Side-chain requirements of a minibinder against a LysR-type domain

A phenylalanine on a strand stands out in a binding site otherwise built from helices and loops and rich in arginine. It belongs to the target, an HTH lysR-type domain-containing protein from Gemmatimonadota, paired here with a 91-residue minibinder.

Target sequence: MAPTRPRPRPRPRATSLGAHLKPHHKLWLNWDGAFLMGPRYLRFLDAVDRRGTIRAAGGEVGWSYRTCLNRIREMERVLGAKVLVTTRGGARRGGSRLTPEARRLVKLFETWRREALRQSDVAFRKLLRR

Starting binder sequence: MLKFFDGEKYTVKQVKEEILEIMKESNGDGKKFLKLAEEFEERVDKNGNPKALYFLIKAINIYLEIFVDENDPEATFGIHEFEYFLDQLEQ

Computed backbone of the complex, before any changes:
Amino acid sequence: MAPTRPRPRPRPRATSLGAHLKPHHKLWLNWDGAFLMGPRYLRFLDAVDRRGTIRAAGGEVGWSYRTCLNRIREMERVLGAKVLVTTRGGARRGGSRLTPEARRLVKLFETWRREALRQSDVAFRKLLRR
Amino acid sequence: MLKFFDGEKYTVKQVKEEILEIMKESNGDGKKFLKLAEEFEERVDKNGNPKALYFLIKAINIYLEIFVDENDPEATFGIHEFEYFLDQLEQ
Repeated sequence: MAPTRPRPRPRPRATSLGAHLKPHHKLWLNWDGAFLMGPRYLRFLDAVDRRGTIRAAGGEVGWSYRTCLNRIREMERVLGAKVLVTTRGGARRGGSRLTPEARRLVKLFETWRREALRQSDVAFRKLLRR
Repeated sequence: MLKFFDGEKYTVKQVKEEILEIMKESNGDGKKFLKLAEEFEERVDKNGNPKALYFLIKAINIYLEIFVDENDPEATFGIHEFEYFLDQLEQ
């Protein structure tokens, strides 16, 4: 004989928790223990290739031109390699683009971040079903 | 008008103190933090020793790339967490 008690509050079901709970991630890459790049760096570097100039790319992330140069210089110091190439003449005067190495880092970080978030979501949903 | 005199360069300690004040003033607003921090970085770049500039760039990166989420301001860490990390970074 169970005592009469108020109907218990419904326990959140896995799908109900998933509608309310949102996992968050803060992802960045270090190079030998030093900060190398994070999400704003990713957007900036990607924008260099799309916009063709440092100034325009900086604008997309709210950086002044001076900030862009300081960030590039520090990234190159940490990495020990160039991340930008300046193009001259031709159809685009005074333009910049990523080095192949920097482009590989951008692709790596972008792909890793996407896959990490996907795997985290899968794991989170699995735990919610328990 | 003051020229750059060697004895008046920013130190790492001074930079740490000022970036903490900038964080407090910005109160979790990443755009405001960036604006104030850029103005300060320019001064340190012109008048600081290289170690002070490097420390400042790292502090700004950590705050904006790690402590602030531009898409979710409520996920921003508090001032005490940032200060603790700056103390570790200073070493």

All structures are models, and the changes in binding estimated from them have not been tested by experiment. Each candidate is made from, and compared with, the incumbent, the best design so far. Residues belong to the binder unless identified as the target's.

(1) The first candidate carries Glu42→Val in helix 2 and Asp45→Met in the following loop. Glu42 rests against target Arg66, while Asp45 forms a salt bridge with that arginine and a hydrogen bond with target Asn70. Predicted affinity falls, and the starting design stands. No reliable bound arrangement emerges; removing two carboxylates beside an arginine is a plausible cause.

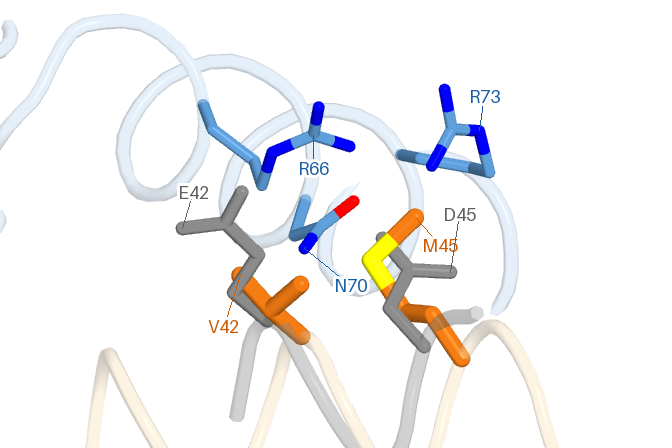
Asp45→Met and Glu42→Val, with old side chains gray, new ones orange, and target Arg66, Asn70 and Arg73 blue. Dashes in these pictures mark polar contacts in a single prediction; the text follows the consensus of the predictions, so the two can differ.

(2) Tyr54→Arg and Ile66→Val both alter helix 3. Tyr54 lies against target Arg77, and Ile66 touches target Trp28 and makes a backbone hydrogen bond to target Lys26. The candidate is expected to be a stronger binder and becomes the incumbent. Val66 preserves both interactions, while Arg54 still meets target Arg77, now with like charges adjacent. These contacts do not explain the gain.

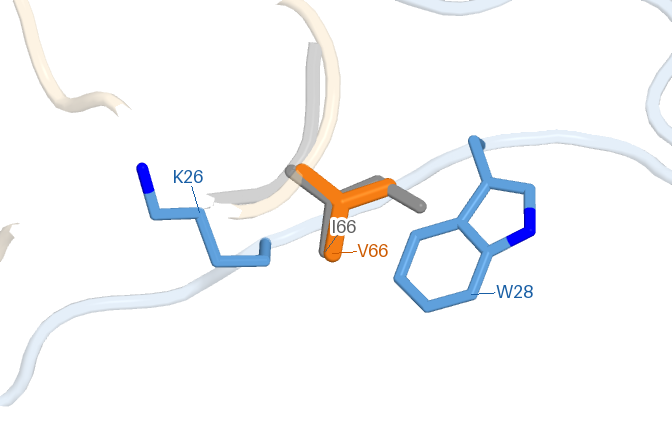
Ile66→Val with target Lys26 and Trp28.

(3) Two loop aspartates change in Asp45→Asn and Asp69→Glu. The first bonds to target Arg66 and Asn70; the second only grazes target His24 and Lys26. Predicted affinity drops, and neither substitution is kept. The binder cannot be placed with confidence. Asparagine retains aspartate's shape without its charge, so the result may reflect a need for the salt bridge, although Glu69 could also contribute.

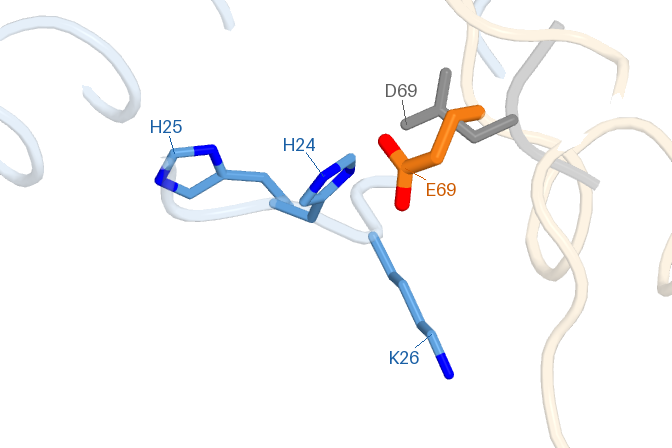
Asp69→Glu with target His24, His25 and Lys26.

(4) Gly30→Pro alters a helix 2 position with no persistent target contact, and Lys46→Tyr replaces a positive loop residue near target Arg66. Predicted affinity rises, and both are carried forward. Neither new residue engages the target steadily, though Phe77 now touches target Lys26. Relief of charge repulsion is a likely contributor, and proline may also stiffen the binder.

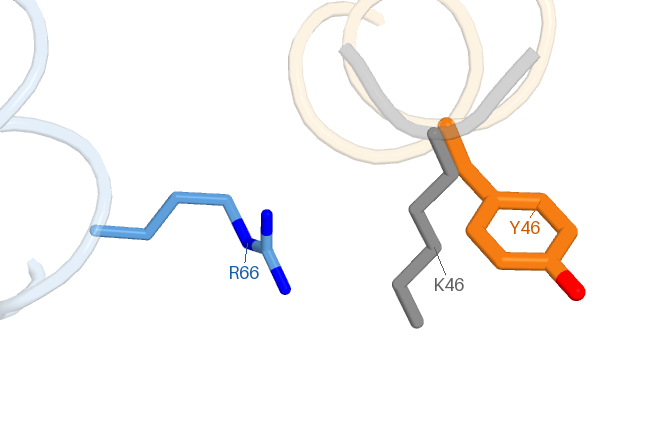
Lys46→Tyr with target Arg66.

(5) Glu70→Trp and Ala75→Ser change loop residues that respectively form a salt bridge with target Arg43 and touch target His24. A weaker binder is expected, so the incumbent remains. Trp70 lies against target Arg40, Ser75 has no lasting partner, and Tyr46 gains a hydrogen bond to target Arg66. The new contacts apparently fail to repay the lost ones.

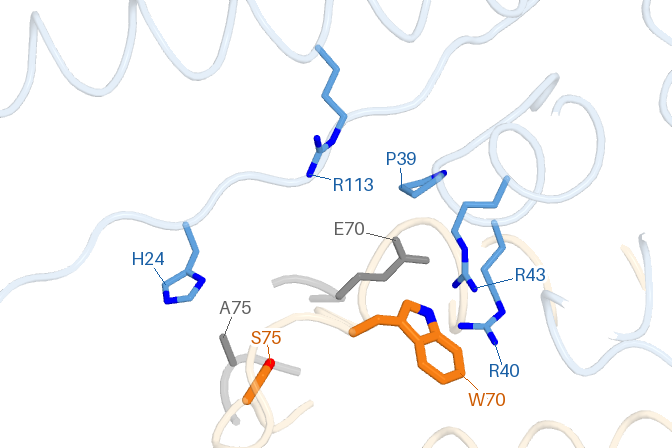
Glu70→Trp and Ala75→Ser with target His24, Pro39, Arg40 and Arg43.

(6) In helix 2, Leu34→Phe accompanies Glu38→Thr. Leu34 sits against target Gly62 and Trp63, while Glu38 hydrogen-bonds to target Thr67 and the backbone of target Ser64. Predicted affinity falls sharply, and the pair is discarded. Phe34 keeps leucine's partners, but Thr38 scarcely reaches target Thr67, and Glu42 now bonds to target Ser64. A short, β-branched threonine may both fill this space poorly and weaken the helix, though the bulkier Phe34 could share the blame.

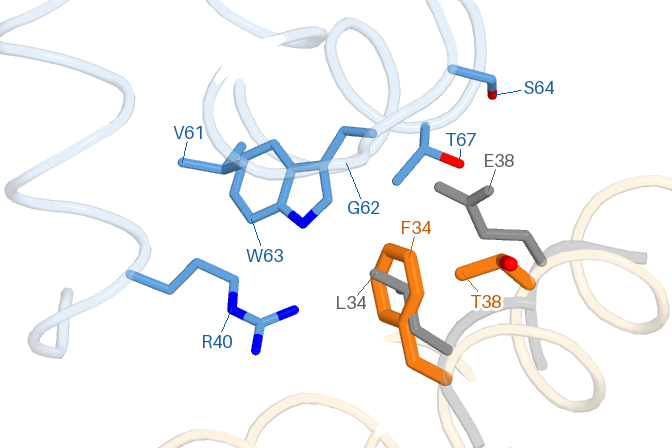
Leu34→Phe and Glu38→Thr with target Gly62, Trp63, Ser64 and Thr67.

(7) Lys58→Arg and Asn61→Ser fall in helix 3. Lys58 has no regular target partner, whereas Asn61 contacts target Phe35 and Tyr41, hydrogen-bonding to the latter. Predicted affinity increases, giving a new incumbent. Ser61 maintains those interactions, and Arg58 forms a salt bridge with target Glu74 despite the nearby target Arg77. Ile62 also reaches target Phe35, and Glu65 target Pro39. The ion pair, a closer fit around the small serine, or both may be responsible.

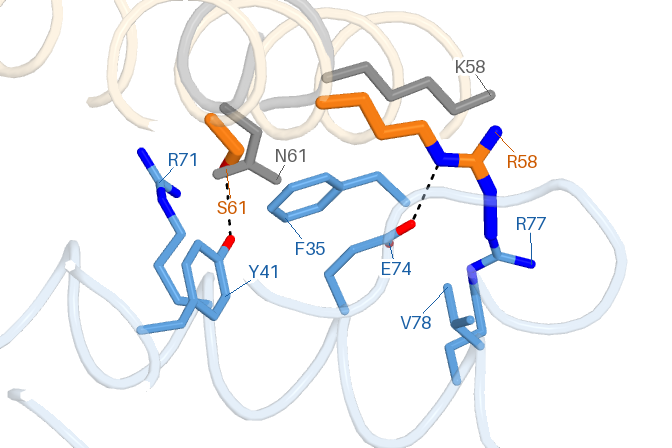
Asn61→Ser and Lys58→Arg with target Phe35, Tyr41, Glu74 and Arg77.

(8) Glu42→Asp shortens a side chain resting on target Arg66, and Leu64→Phe enlarges a helix 3 residue without steady target contact. This candidate is expected to bind more weakly and is set aside. Asp42 gains a salt bridge with target Arg66 and Phe64 meets target Arg40, but Leu34 loses target Trp63 and Ile62 loses target Phe35. The forfeited nonpolar packing may outweigh the additions.

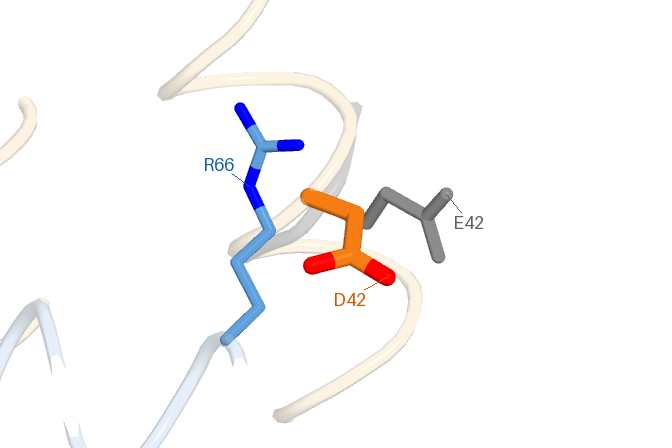
Glu42→Asp with target Arg66.

(9) Glu41→Gln in helix 2 is paired with Ile57→Tyr in helix 3. Glu41 hydrogen-bonds to target Asn70 and forms a salt bridge with target Arg71; Ile57 fits against both and against target Glu74. The loss in predicted affinity is large, and the incumbent holds. The models settle on no dependable complex. Neutralizing the glutamate, crowding the site with a ring, or both could account for this.

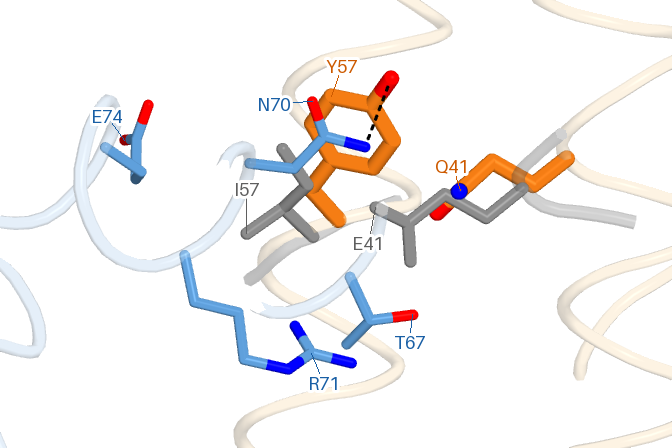
Ile57→Tyr and Glu41→Gln with target Thr67, Asn70, Arg71 and Glu74.

(10) Glu42→Leu replaces the acid lying against target Arg66, and Thr76→Leu a loop residue that brushes target Lys26. A much weaker binder is predicted, and both are dropped. Neither leucine finds a stable partner and the binder shifts, breaking the links of Arg58, Val66 and Asp72 to target Glu74, Lys26 and His24, respectively. Glu42 may help set the binder's position, although its effect is not isolated.

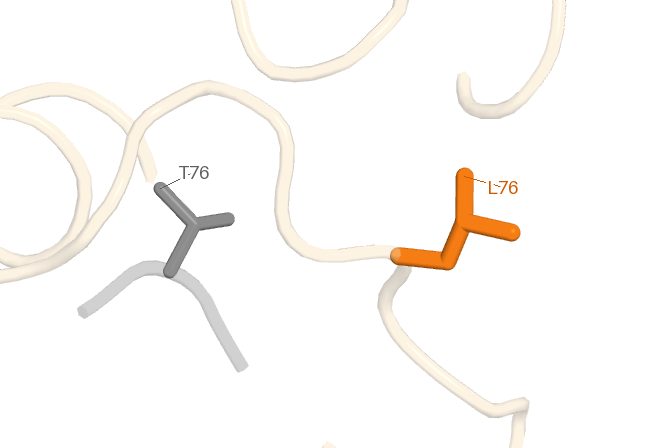
Thr76→Leu, with the old binder laid onto the new pose and no target residue near enough to draw.

(11) Leu34→Glu and Glu38→Leu exchange two side chains of helix 2. In the incumbent, Leu34 touches target Gly62 and Trp63, and Glu38 bonds to target Ser64 and Thr67. Predicted affinity rises, and the exchange is retained. Glu34 takes over from Glu70 a salt bridge with target Arg40, while Leu38 lightly skims target Gly62, Trp63, Thr67 and Arg71. Ser61 gains a hydrogen bond to target Arg71 and Val66 reaches target Phe35, though Asp72 and Ala75 release target His24. The bonds of Glu38 thus seem dispensable here, perhaps because the new ion pair compensates and leucine suits a helix better than threonine does.

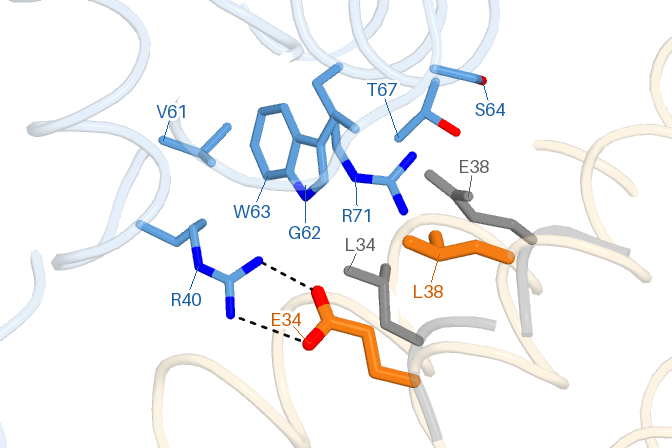
Glu38→Leu and Leu34→Glu with target Arg40, Gly62, Trp63, Thr67 and Arg71.

(12) Ile57→Val trims the residue set against target Asn70, Arg71 and Glu74, while Ile79→Leu alters a helix 4 position lacking steady target contact. The result is expected to be a stronger binder and replaces the incumbent. Val57 keeps target Asn70 and Glu74, and Leu79 remains unengaged. Leu53 now meets target Asn70, and Glu42 adds a backbone hydrogen bond to target Arg66, suggesting that the smaller valine may let its neighbors settle closer.

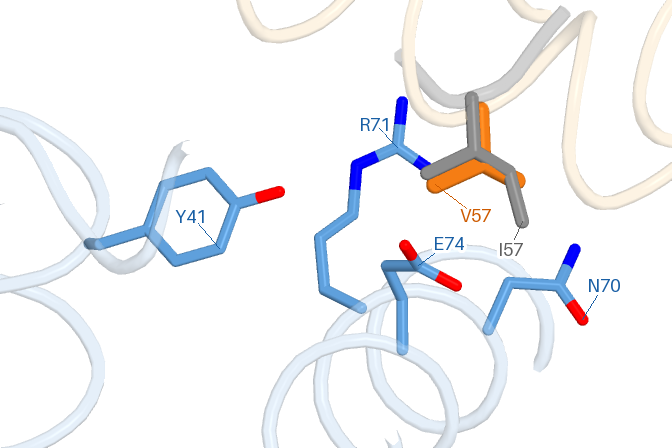
Ile57→Val with target Tyr41, Asn70, Arg71 and Glu74.

(13) Glu65→Asp and Val66→Ile modify the end of helix 3. Glu65 lies across target Phe35 and Gly38 through Tyr41, bonding to the backbone of target Arg40 and, through its own backbone, to target Lys26. Val66 touches target Trp28 and Phe35. Predicted affinity falls steeply, and the candidate is rejected. Asp65 adds a bond to the backbone of target Gly38 but loses target Tyr41, and bonding to target Lys26 passes to Ile66 and Phe67. The shorter acid may pull this segment into a less favorable position.

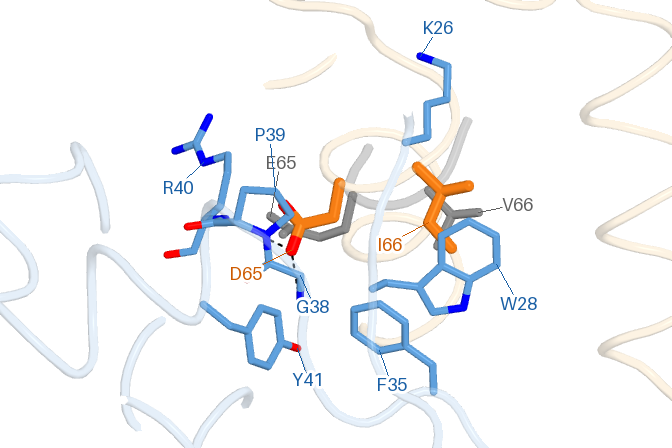
Glu65→Asp and Val66→Ile with target Lys26, Trp28, Phe35 and Gly38 through Tyr41.

(14) Arg54→Glu and Ile60→Glu add acids to helix 3, where Arg54 contacts target Glu74 and Arg77 and Ile60 just reaches target Arg71. The candidate is expected to be a far weaker binder and is not kept. Glu54 and Glu60 form salt bridges with target Arg77 and Arg71, respectively, but Glu54 also sits near target Glu74, and Glu42 loses target Ser64 and Arg66. Repulsion between the acids, or loss of a hydrophobic residue supporting the fold, may outweigh the bridges.

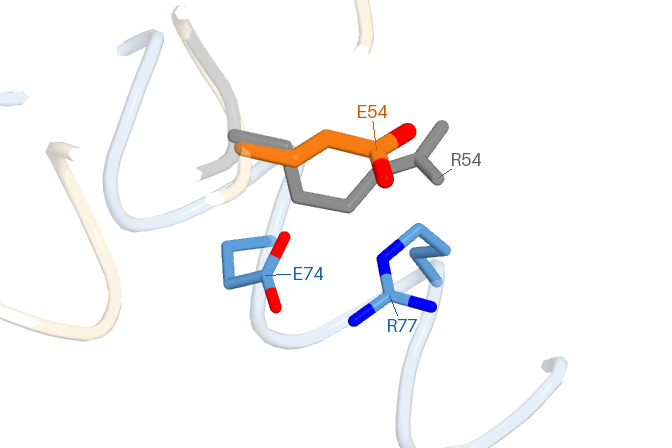
Arg54→Glu with target Glu74 and Arg77.

(15) Tyr46→Lys is combined with Glu65→Asp. Tyr46 by now rests on target Arg73, and Glu65 spans target Phe35 and Gly38 through Tyr41. Predicted affinity declines, leaving the incumbent in place. Lys46 makes no sustained contact, and Asp65 bonds to the backbone of target Gly38, Arg40 and Tyr41 but loses target Pro39 and Lys26. Elsewhere, Arg54 pairs with target Glu74, while Glu42 and Leu53 release target Arg66 and Asn70. A second loss involving Asp65 suggests that glutamate's reach matters more than extra hydrogen bonds.

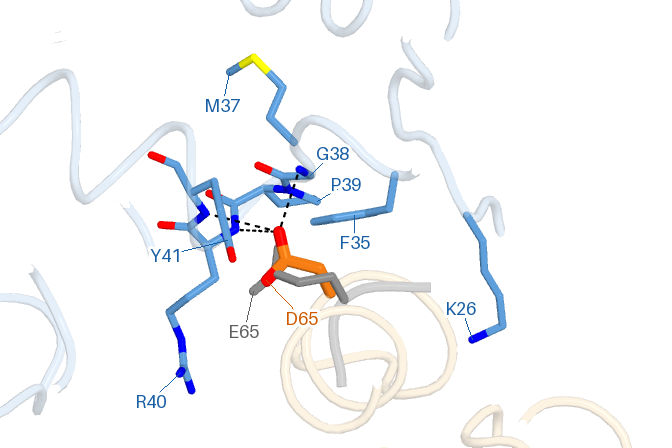
Glu65→Asp with target Lys26, Phe35 and Met37 through Tyr41.

(16) Tyr46→Leu removes the ring lying on target Arg73, and Arg58→Asp reverses a charge beside target Glu74 and Arg77. Weaker binding is predicted, and neither is adopted. Leu46 has no consistent partner and Asp58 only brushes target Phe35, although Asn47 gains a hydrogen bond to target Arg73. Both replacements probably lack the reach of the residues they displace.

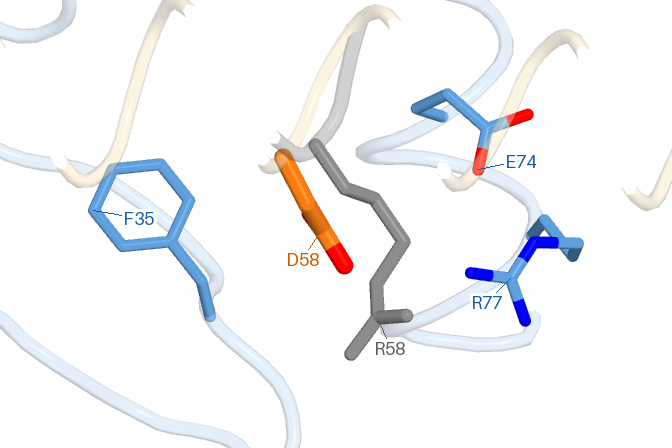
Arg58→Asp with target Phe35, Glu74 and Arg77.

(17) Glu41→Gln recurs, now with Val57→Glu. Glu41 bonds to target Asn70 and Arg71, and Val57 nestles against target Asn70 and Glu74. Predicted affinity drops greatly, and the incumbent is unchanged. No trustworthy placement is obtained. The shared Gln41 may explain the resemblance to candidate 9, but an acid beside target Glu74 could be damaging by itself.

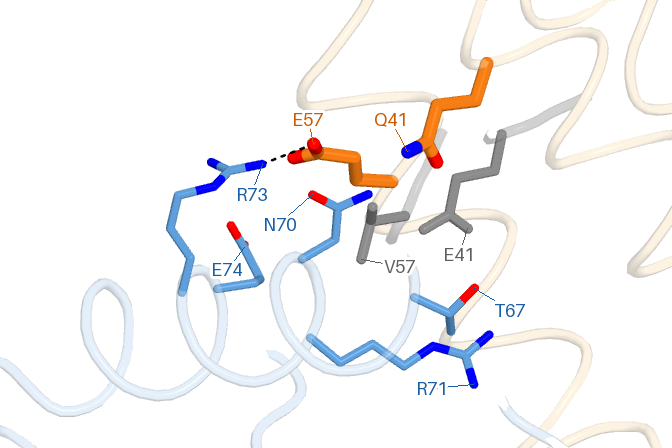
Val57→Glu and Glu41→Gln with target Asn70, Arg71, Arg73 and Glu74.

(18) Leu53→Thr and Arg54→Asp alter neighbors in helix 3, the first touching target Asn70 and the second target Glu74 and Arg77. A much weaker binder is expected, and the pair is rejected. Thr53 hardly reaches its partner, and Glu65 loses its bond to target Lys26. Asp54 forms a salt bridge with target Arg77 but lies near target Glu74, as Glu54 does in candidate 14, which again suggests repulsion.

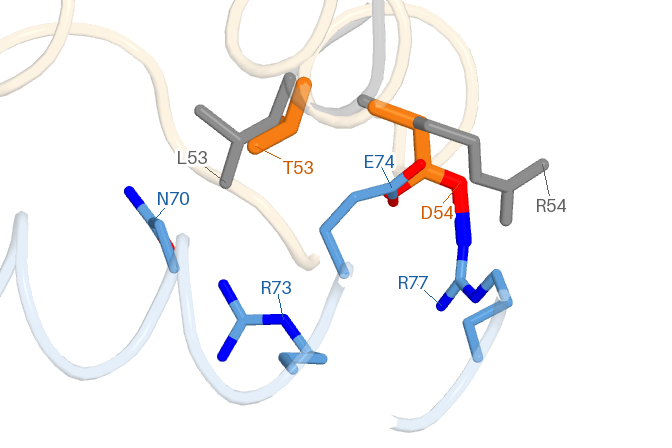
Arg54→Asp and Leu53→Thr with target Asn70, Arg73, Glu74 and Arg77.

The best design overall is candidate 12, which has a confidently modeled interface and is expected to be a far stronger binder than the starting design. It carries Gly30→Pro, Leu34→Glu, Glu38→Leu, Lys46→Tyr, Tyr54→Arg, Ile57→Val, Lys58→Arg, Asn61→Ser, Ile66→Val and Ile79→Leu.

Final binder sequence: MLKFFDGEKYTVKQVKEEILEIMKESNGDPKKFEKLALEFEERVDYNGNPKALRFLVRAISIYLEVFVDENDPEATFGLHEFEYFLDQLEQ

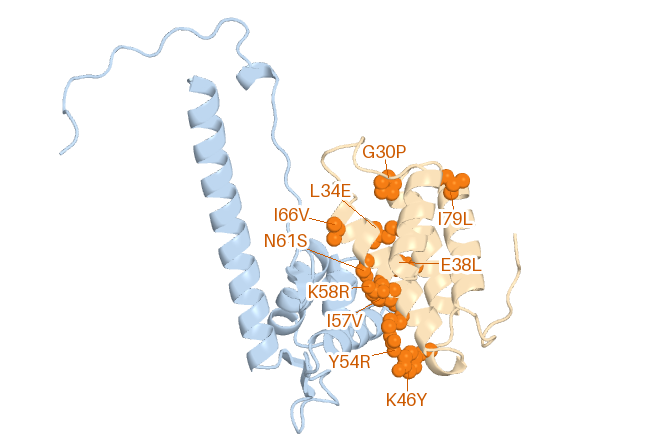
The final complex, with the target pale blue, the binder pale orange and side chains that differ from the start as orange spheres.

Because substitutions come in pairs, preferences at single positions remain inferences. Along helix 2 and its following loop, the predictions favor acids facing the target's arginines: Glu34 at target Arg40, Glu41 at target Arg71, and Glu42 at target Arg66, with Asp45 retained nearby. They also favor leucine at 38 alongside Glu34, and tyrosine at 46 against target Arg73.

Helix 3 carries most of the interface. There the predictions favor aliphatic Leu53 and compact Val57 against target Asn70, long arginines at 54 and 58 beside target Glu74, and a small hydrogen-bonding serine at 61 by target Tyr41 and Arg71. Nonpolar Ile62 and Val66 cover the patch formed by target Phe35 and Trp28, and a full-length glutamate at 65 reaches the backbone of target Arg40. The predictions disfavor neutralizing positions 41, 42 or 45, shortening the acid at 65, placing a large ring at 57, and introducing acids at 54, 57 or 58. Even on this arginine-rich surface, an added salt bridge appears to help only when it suits the neighboring charges and the surrounding fit.